# Antibody Fv variants against 50S ribosomal protein L29

The target was 50S ribosomal protein L29 from Bacillota.

Target sequence: MYYTKEELAEAKRQIDSTIHKLQQTLKTLQSKEKAEKCQSQITLARRRVKAFTIASDLIAKEAERQTEESAP

Starting Fv, numbered sequentially along each chain: VH: QVQLVQSGAEVKKPGASVKVSCKASGYSFLFYYINWMRQAPGQGLEWMGWIAGYDGWTTYADKFQGRVTFTLDTSISTAYMELSRLRSDDTAVYYCARGSYSPNYGYFPYWGQGTLVTVSS VL: DVVMTQSPLSLPVTLGQPASISCRSSQSLQFFDGNNFVHWYLQKPGQSPQLLIYLASNRASGVPDRFSGSGSGTDFTLKISRVEAEDVGVYYCMQSWDEPRTFGQGTKLEIK

Here is the predicted structure of the unmutated complex.
């Protein structure tokens, strides 16, 4: 049920790395040369960036909550 | 009460290296990136790169590639910037800053107080 | 690299009057989700920069509502509705669309 700070950090690292890759993909796909041809790929990548950003934010908020509970 | 406290001012000779520390408190160090900027006297701001708190993954601006190294000591929530082969035009105030909680937004809500590095003959 | 160009570079303002600072980028900073990856900082004399506006139009925590940001694409504006003495300093725009992150040259705001 509860995750350690180390587990939360690894999860966030993996999600953030994936977000970075998706954003680079989106920059490439949104060039004038490709955008019209790749609309479904763009749509999927946009949805994934949003979902993973939400997950990354929630992980960070949980880590901050745990820090506040353990602070003197 | 996020706080970034940097090491004190340094005076160096050309050709030397400098290592600036940035001690973080008030947040979960592993979950955020530390960015490094510098500002030459009377000049604007220049981004040098970042280091990820959770695994030490680094990105350096091309201008500094090969001369700058970012490191962490996570046991004391501290980031370091080392700049080698110093030149007189490396004289600047060096800042650390904590990035946004999402690295893709890329803004800096918290900054250290700055560390003046003077490079003179 | 994305070039950020600020205008004006020097901005003398009468206390209590509005001020406006422009920032133009060499490419669009608008991402597919509608966000514009431009941010504004104030560096008061002798201090570190402080975040004022993020993602073009969002005020950072603790920033007075006399500060506002607007614009999209390549043209962005920071406005101060009524300049106060504490607003003196150098204002920087910064883009985070791409790496390296790049700053404008700065706009020095002074009370005349």
């Amino acid at each position: 049920m509860y995750y350690t700070k180390e587990e939360l950090a690894e999860a966030k690292r993996q999600i953030d790395s994936t977000i970075h890759k998706l954003q680079q993909t989106l920059k490439t796909l949104q060039s004038k040369e490709k955008a019209e041809k790749c609309q479904s790929q763009i749509t999927l990548a946009r949805r994934r960036v949003k979902a993973f950003t939400i997950a990354s934010d929630l992980i960070a908020k949980e880590a901050e909550r745990q820090t506040e509970e353990s602070a003197p | 009460q996020v706080q970034l406290v940097q090491s004190g001012a340094e005076v160096k000779k050309p050709g030397a290296s400098v290592k600036v520390s940035c001690k973080a408190s008030g947040y979960s160090f592993l979950f955020y990136y530390i960015n490094w900027m510098r500002q030459a006297p009377g000049q604007g701001l220049e981004w040098m790169g970042w280091i990820a708190g959770y695994d030490g993954w680094t990105t350096y601006a091309d201008k500094f590639q090969g001369r700058v190294t970012f490191t962490l000591d996570t046991s004391i929530s501290t980031a370091y910037m080392e700049l080698s082969r110093l030149r007189s035009d490396d004289t600047a105030v060096y800042y650390c800053a904590r990035g946004s909680y999402s690295p893709n937004y890329g803004y800096f809500p918290y900054w250290g107080q700055g560390t003046l590095v003077t490079v003179s003959s | 690299d994305v070039v950020m160009t600020q205008s004006p570079l020097s901005l003398p303002v009468t206390l209590g009057q509005p001020a406006s600072i422009s920032c133009r980028s060499s490419q669009s900073l608008q991402f597919f989700d509608g966000n514009n990856f431009v941010h504004w900082y104030l560096q008061k004399p002798g201090q570190s920069p402080q975040l004022l506006i993020y993602l073009a139009s969002n005020r950072a925590s603790g920033v007075p509502d006399r500060f506002s940001g607007s614009g999209s694409g390549t043209d962005f504006t920071l406005k101060i509705s009524r300049v106060e003495a504490e607003d003196v300093g150098v204002y920087y725009c910064m883009q985070s669309w791409d790496e390296p992150r790049t700053f404008g040259q700065g706009t020095k705001l002074e009370i005349k």

All structures and binding effects were computed rather than measured, and may be mistaken.

## Step 1: VL W97D

VL Trp97 in CDR-L3 lay against target Lys27 and made a backbone hydrogen bond to it. The predicted binding outlook for W97D was negative. The variant could not be placed reliably, but the ring's contact probably mattered more than an opposite charge near the lysine.

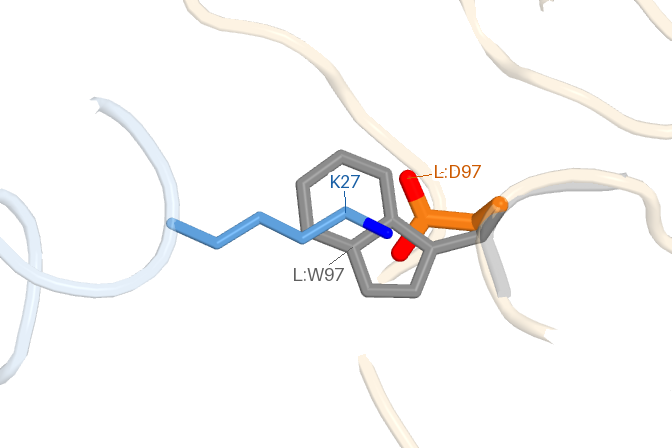
VL W97D laid onto the template's pose by target Lys27, with the old side chain gray, the new one orange and the target blue. Throughout, dashed lines are the polar contacts of just the one model drawn; the text counts only contacts that most of the models share.

## Step 2: VH F31D / VL F31L

VH Phe31 in CDR-H1 touched target Leu8, Ala9, Lys12 and Ala63, while VL Phe31 in CDR-L1 touched target Gln23 and Leu26. The computed effect of F31D/F31L was strongly unfavorable for binding. No dependable pose emerged. Burying aspartate in a largely nonpolar patch was a plausible cost, though the mutations were not separated.

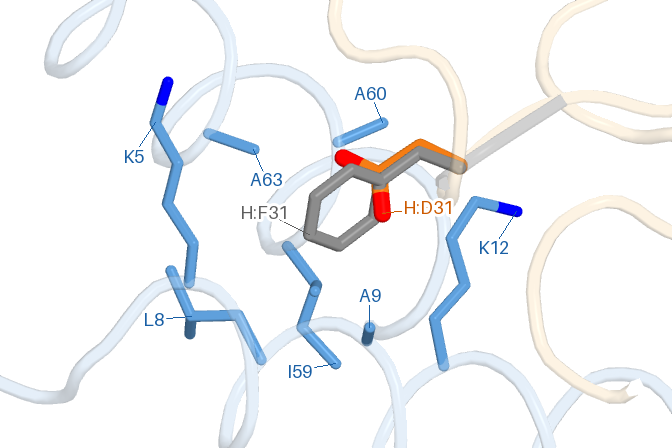
VH F31D laid onto the template's pose near target Leu8, Ala9, Lys12 and Ala63.

## Step 3: VH F31Y/Y54E

VH Phe31 occupied the target's Leu8 patch, and VH Tyr54 in CDR-H2 rested on target Ala9 and Arg13. The predicted outcome of F31Y/Y54E was a loss of binding. The new contacts were uncertain; either a buried hydroxyl or the missing Tyr54 ring could have been responsible.

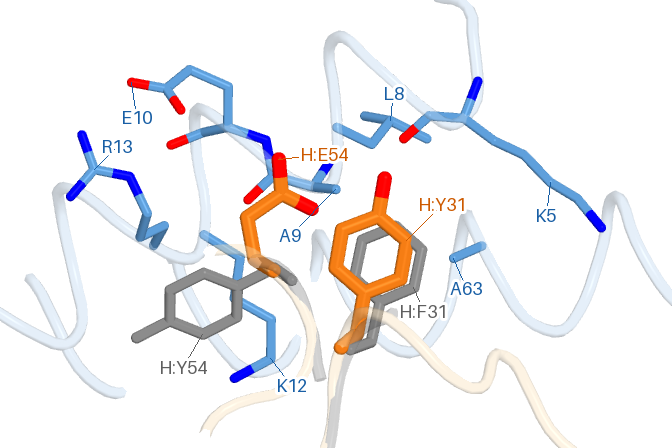
VH F31Y/Y54E laid onto the template's pose near target Leu8, Ala9 and Arg13.

## Step 4: VH D55Y / VL W97E

VH Asp55 in CDR-H2 formed a salt bridge with target Arg13, and VL Trp97 covered target Lys27. Introducing D55Y/W97E was expected to weaken binding. Neither new residue could be located with confidence, but giving up both an ion pair and an aromatic contact may explain the decline.

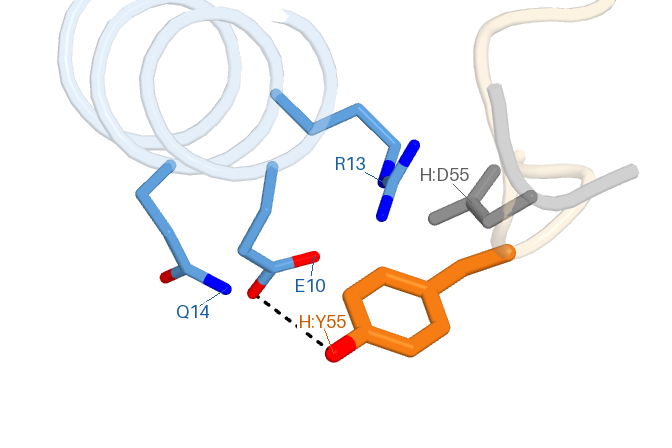
VH D55Y with target Glu10, Arg13 and Gln14.

## Step 5: VL F31T

VL Phe31 leaned on target Gln23 and Leu26. The F31T variant kept about the same predicted affinity and was not carried forward. Threonine made no lasting contact, while VH Asn104 gained a hydrogen bond to target Gln23. The ring therefore seemed dispensable.

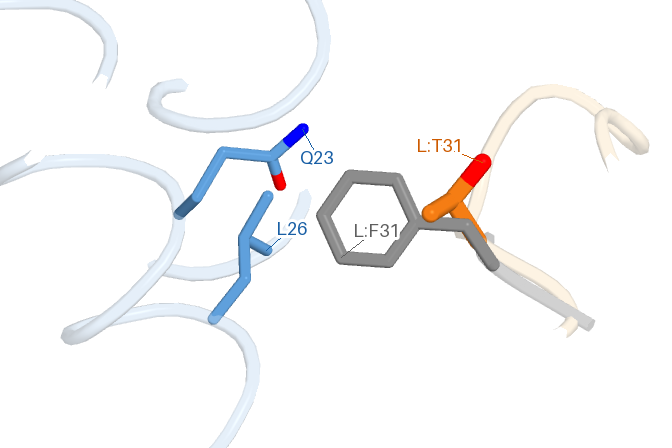
VL F31T with target Gln23 and Leu26.

## Step 6: VH S28D / VL F32L

VH Ser28 in CDR-H1 hydrogen-bonded to target Glu64, Thr67 and the Ala63 backbone. VL Phe32 in CDR-L1 touched target Leu26, Gln30 and Arg46. The S28D/F32L variant was predicted to bind more strongly and became the template.

VH Asp28 traded the serine's bonds for a salt bridge with target Lys5, and VL Leu32 kept the ring's partners. VH Tyr54 gained a hydrogen bond to target Glu10, and VH Trp57 met target Arg13. The new charge pair may have helped, although neither mutation was tested alone.

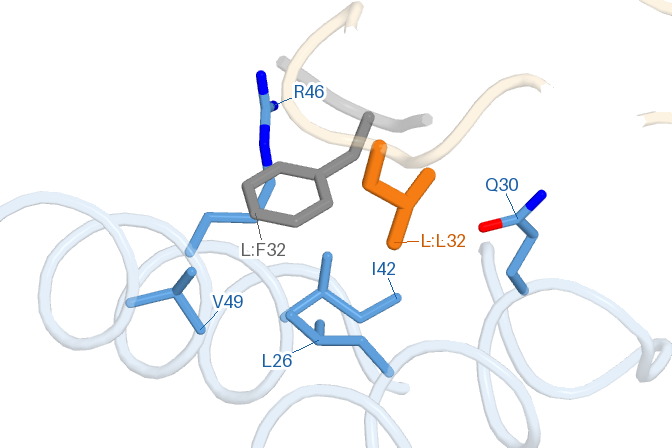
VL F32L with target Leu26, Gln30, Ile42 and Arg46.

## Step 7: VH D55Y/N104H

VH Asp55 paired with target Arg13, and VH Asn104 in CDR-H3 touched target Ile19. The modelled binding outlook for D55Y/N104H was negative. VH His104 hydrogen-bonded to target Gln23 and reached Val49 and Thr53, while VH Tyr55 still touched Arg13. These contacts apparently did not offset the losses, which included the salt bridge and VH Tyr54's bond to target Glu10.

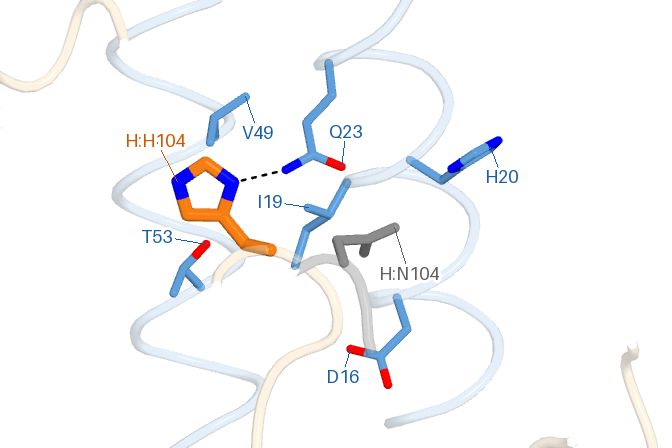
VH N104H with target Ile19, Gln23, Val49 and Thr53.

## Step 8: VH L30Y/P103D

VH Leu30 in CDR-H1 grazed target Ala9, and VH Pro103 in CDR-H3 sat against target Asp16. The predicted effect of L30Y/P103D on binding was highly unfavorable. No trustworthy placement was found. Repulsion between the aspartates, a loop loosened without proline, or the tyrosine's bulk could each have contributed.

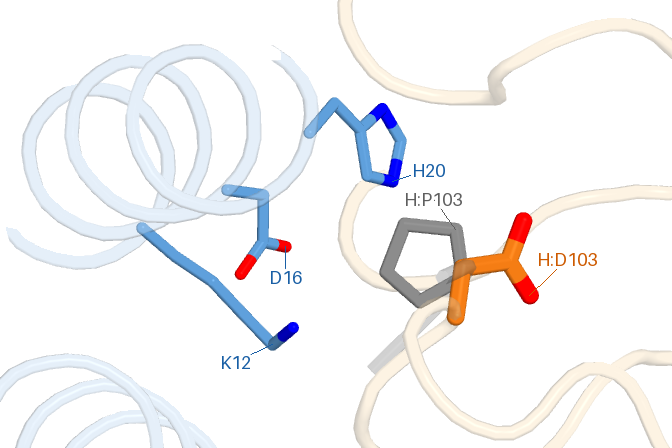
VH P103D with target Lys12, Asp16 and His20.

## Step 9: VH D28T

VH Asp28 held the salt bridge to target Lys5. For target engagement, the computed outcome of D28T was a loss. Threonine only brushed target Lys5, Ala63 and Thr67. VH Leu30 and Phe31 gained packing, but VH Trp57 left target Arg13. This single mutation suggested that the negative charge was useful.

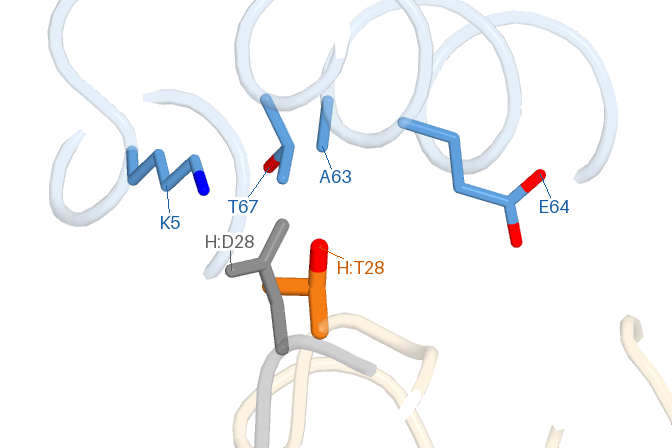
VH D28T with target Lys5, Ala63, Glu64 and Thr67.

## Step 10: VH D55Y/Y101G

VH Asp55 bridged to target Arg13. VH Tyr101 in CDR-H3 touched target Asp57 and bonded through its backbone to target Lys12. With D55Y/Y101G introduced, binding was predicted to weaken. Glycine kept only the backbone bond, VH Tyr55 lay against target Glu10 and Arg13, and VH Tyr54 lost hold of Glu10. Lost polar contacts or a floppier loop were possible causes.

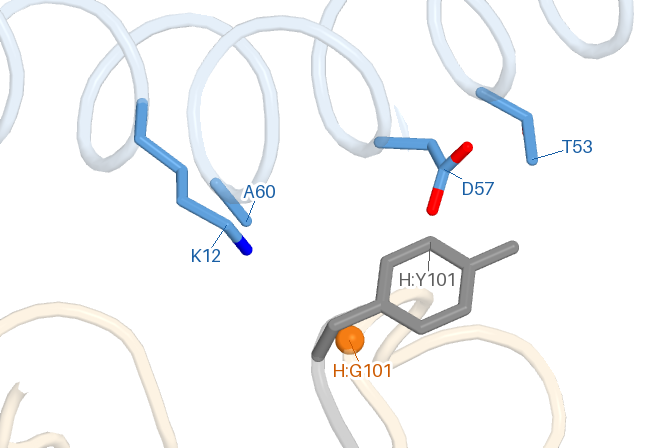
VH Y101G with target Lys12, Asp57 and Ala60.

## Step 11: VH N104D / VL F31W

VH Asn104 contacted target Ile19, and VL Phe31 contacted target Gln23 and Leu26. The N104D/F31W variant suffered a large loss of predicted affinity. Its pose was unresolved. An added acid near target Asp16 may have been repelled, or tryptophan may have been too large.

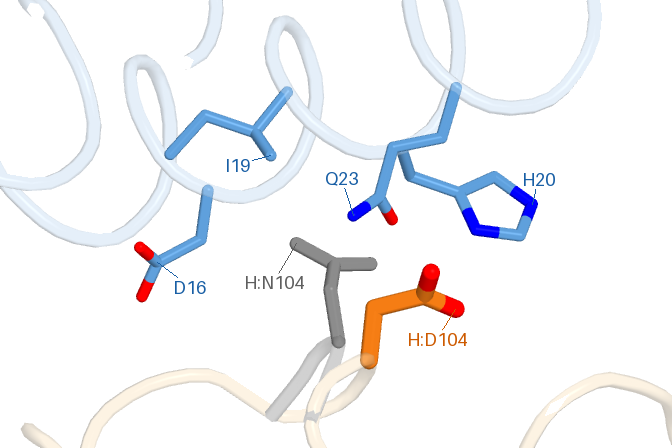
VH N104D laid onto the template's pose near target Asp16, Ile19, His20 and Gln23.

## Step 12: VH F31E / VL L32N

VH Phe31 touched target Lys5, Leu8, Ala9 and Ala63, with a backbone bond to Lys12. VL Leu32 touched target Leu26, Gln30 and Arg46. The F31E/L32N variant was expected to bind far less strongly. Modelling gave no settled complex, plausibly because two hydrophobic contacts turned polar at once.

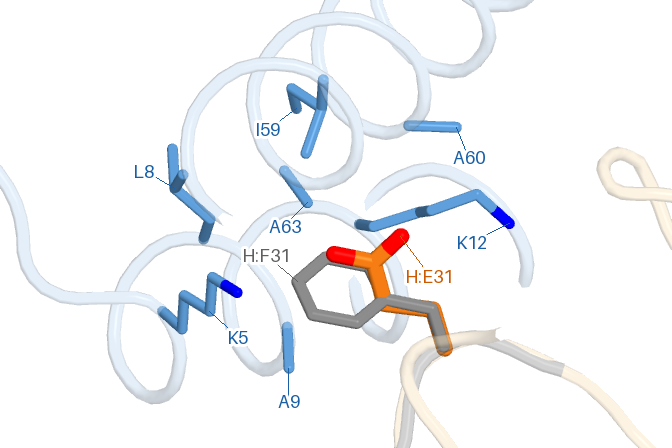
VH F31E laid onto the template's pose near target Lys5, Leu8, Ala9 and Ala63.

## Step 13: VH Y101S / VL F31L

VH Tyr101 met target Asp57 and Lys12, while VL Phe31 met target Gln23 and Leu26. The predicted binding outlook for Y101S/F31L was positive, and both mutations entered the template.

VH Ser101 preserved the backbone bond to target Lys12. VL Leu31 kept the ring's partners and added target Lys27, and VL Leu32 gained target Ile42 and a backbone bond to target Gln30. Closer seating of CDR-L1 may have outweighed the loss of VH Asp55's salt bridge and VH Phe31's backbone bond, but neither mutation could be credited alone.

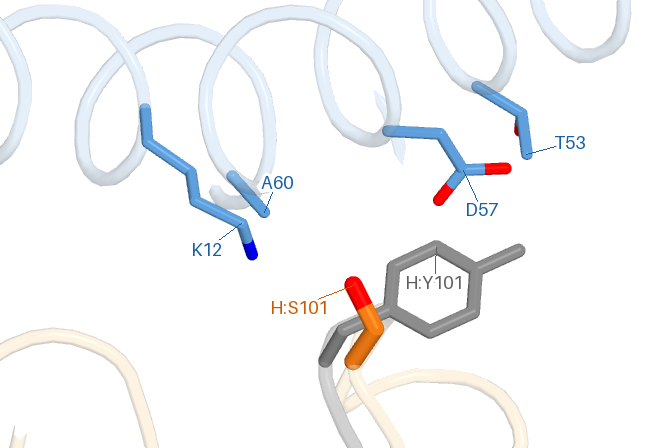
VH Y101S with target Lys12, Asp57 and Ala60.

## Step 14: VH F31L/Y32L

VH Phe31 lay among target Leu8, Ala9, Lys12 and Ala63, and neighboring VH Tyr32 skimmed target Ala60. The computed effect of F31L/Y32L was unfavorable for binding. VH Leu31 missed target Leu8, VH Leu32 only grazed target Lys12, and VH Asp28 lost its salt bridge. Branched leucine perhaps lacked the reach to fill the patch.

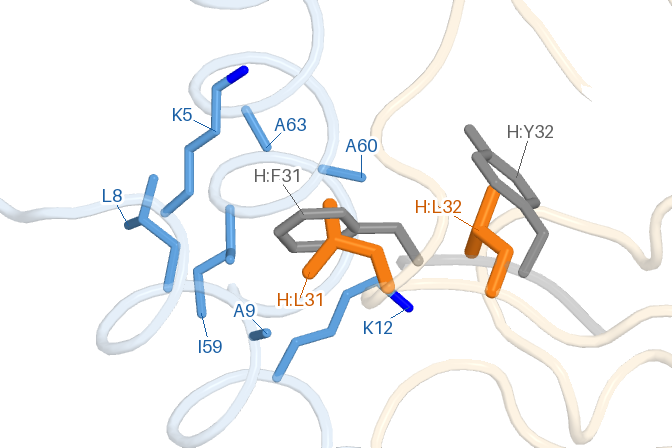
VH F31L/Y32L with target Leu8, Lys12, Ala60 and Ala63.

## Step 15: VH Y105S / VL W97Y

VH Tyr105 in CDR-H3 rested on target Thr53, and VL Trp97 on target Lys27. The modelled outcome of Y105S/W97Y was a loss of binding. VL Tyr97 retained the Lys27 contacts and hydrogen-bonded to target Gln30, although VL Leu32 lost its own bond there. VH Ser105 had no stable partner, so the missing Thr53 contact was a possible cause.

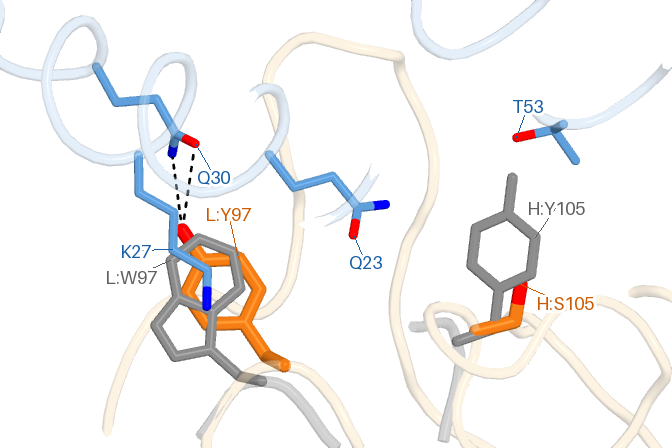
VH Y105S and VL W97Y with target Lys27, Gln30 and Thr53.

## Step 16: VH Y105T

VH Tyr105 covered target Thr53. Introducing Y105T alone was predicted to weaken binding. Threonine made no persistent contact, and VL Leu31 slipped off target Gln23 and Lys27. Polar contacts gained by VH Tyr32 and Asp55 did not compensate, suggesting that this position needed a large side chain to span the gap.

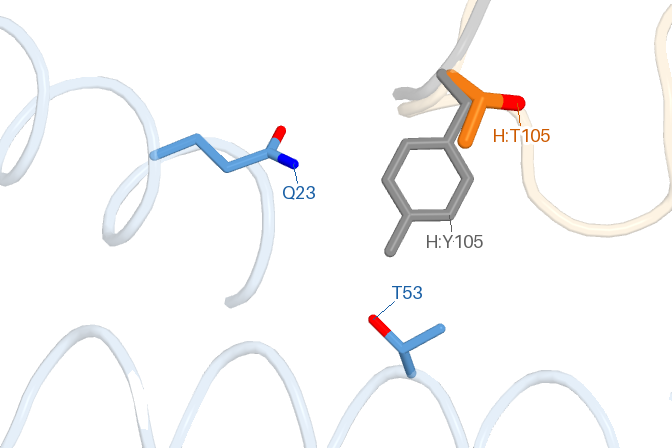
VH Y105T with target Gln23 and Thr53.

## Step 17: VH F31E

VH Phe31 contacted target Leu8, Ala9, Lys12 and Ala63. The F31E variant lost predicted affinity. Glutamate hydrogen-bonded to the target's Ala9 backbone and, through its own backbone, to Lys12, but the Leu8 contact and VH Asp28's salt bridge disappeared. The added bonds probably could not repay the cost of a charge in nonpolar surroundings.

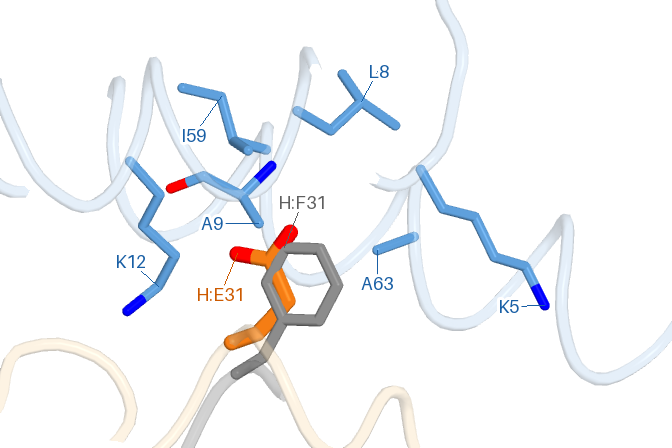
VH F31E with target Lys5, Leu8, Ala9 and Lys12.

## Step 18: VH F31M

VH Phe31 again started among target Leu8, Ala9, Lys12 and Ala63. The F31M variant was predicted to bind more strongly and became the template. Methionine kept all those partners, adding target Ala60 and a backbone bond to Lys12, while VH Tyr54 gained a hydrogen bond to target Asp16. A long, flexible, nonpolar side chain likely fitted between the helices better than a rigid ring.

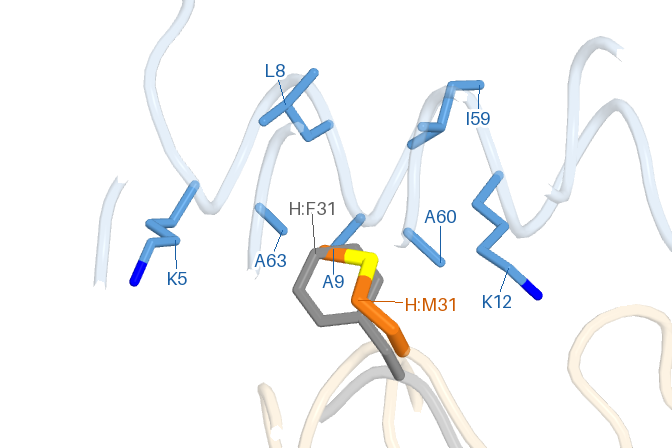
VH F31M with target Leu8, Ala9, Lys12, Ala60 and Ala63.

## VH S28D/F31M/Y101S with VL F31L/F32L

The best design combined steps 6, 13 and 18. Its predicted binding was far better than the starting design's, and its interface was modelled with confidence.

Final sequence: VH: QVQLVQSGAEVKKPGASVKVSCKASGYDFLMYYINWMRQAPGQGLEWMGWIAGYDGWTTYADKFQGRVTFTLDTSISTAYMELSRLRSDDTAVYYCARGSSSPNYGYFPYWGQGTLVTVSS VL: DVVMTQSPLSLPVTLGQPASISCRSSQSLQLLDGNNFVHWYLQKPGQSPQLLIYLASNRASGVPDRFSGSGSGTDFTLKISRVEAEDVGVYYCMQSWDEPRTFGQGTKLEIK

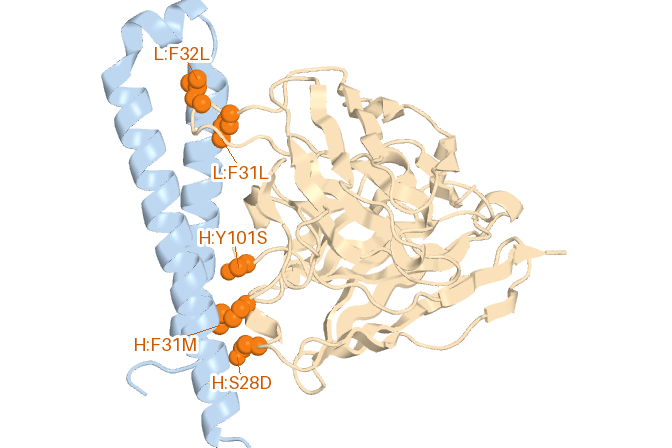
The final complex, with the target pale blue, the binder pale orange and side chains that differ from the start as orange spheres.

## What the predictions favored

In CDR-H1, the predictions favored an acid at VH 28 facing target Lys5, and a nonpolar side chain at VH 31 able to reach target Leu8, preferably methionine. In CDR-L1, they favored leucines at VL 31 and 32 around target Leu26, though each arrived with another mutation. Aromatics were preferred at VH 105 against target Thr53 and at VL 97 against target Lys27. Serine sufficed at VH 101, whose bond to target Lys12 used the backbone.

VH Tyr54, Pro103 and Asn104 surrounded target Asp16 in the final model, and every variant with an acid at one of these positions fared worse, always alongside a second mutation. Tyrosine at VH 55 carried the same caution. The clearest things to avoid were acids at VH 31 or VL 97, a short side chain at VH 105, and removal of the charge at VH 28.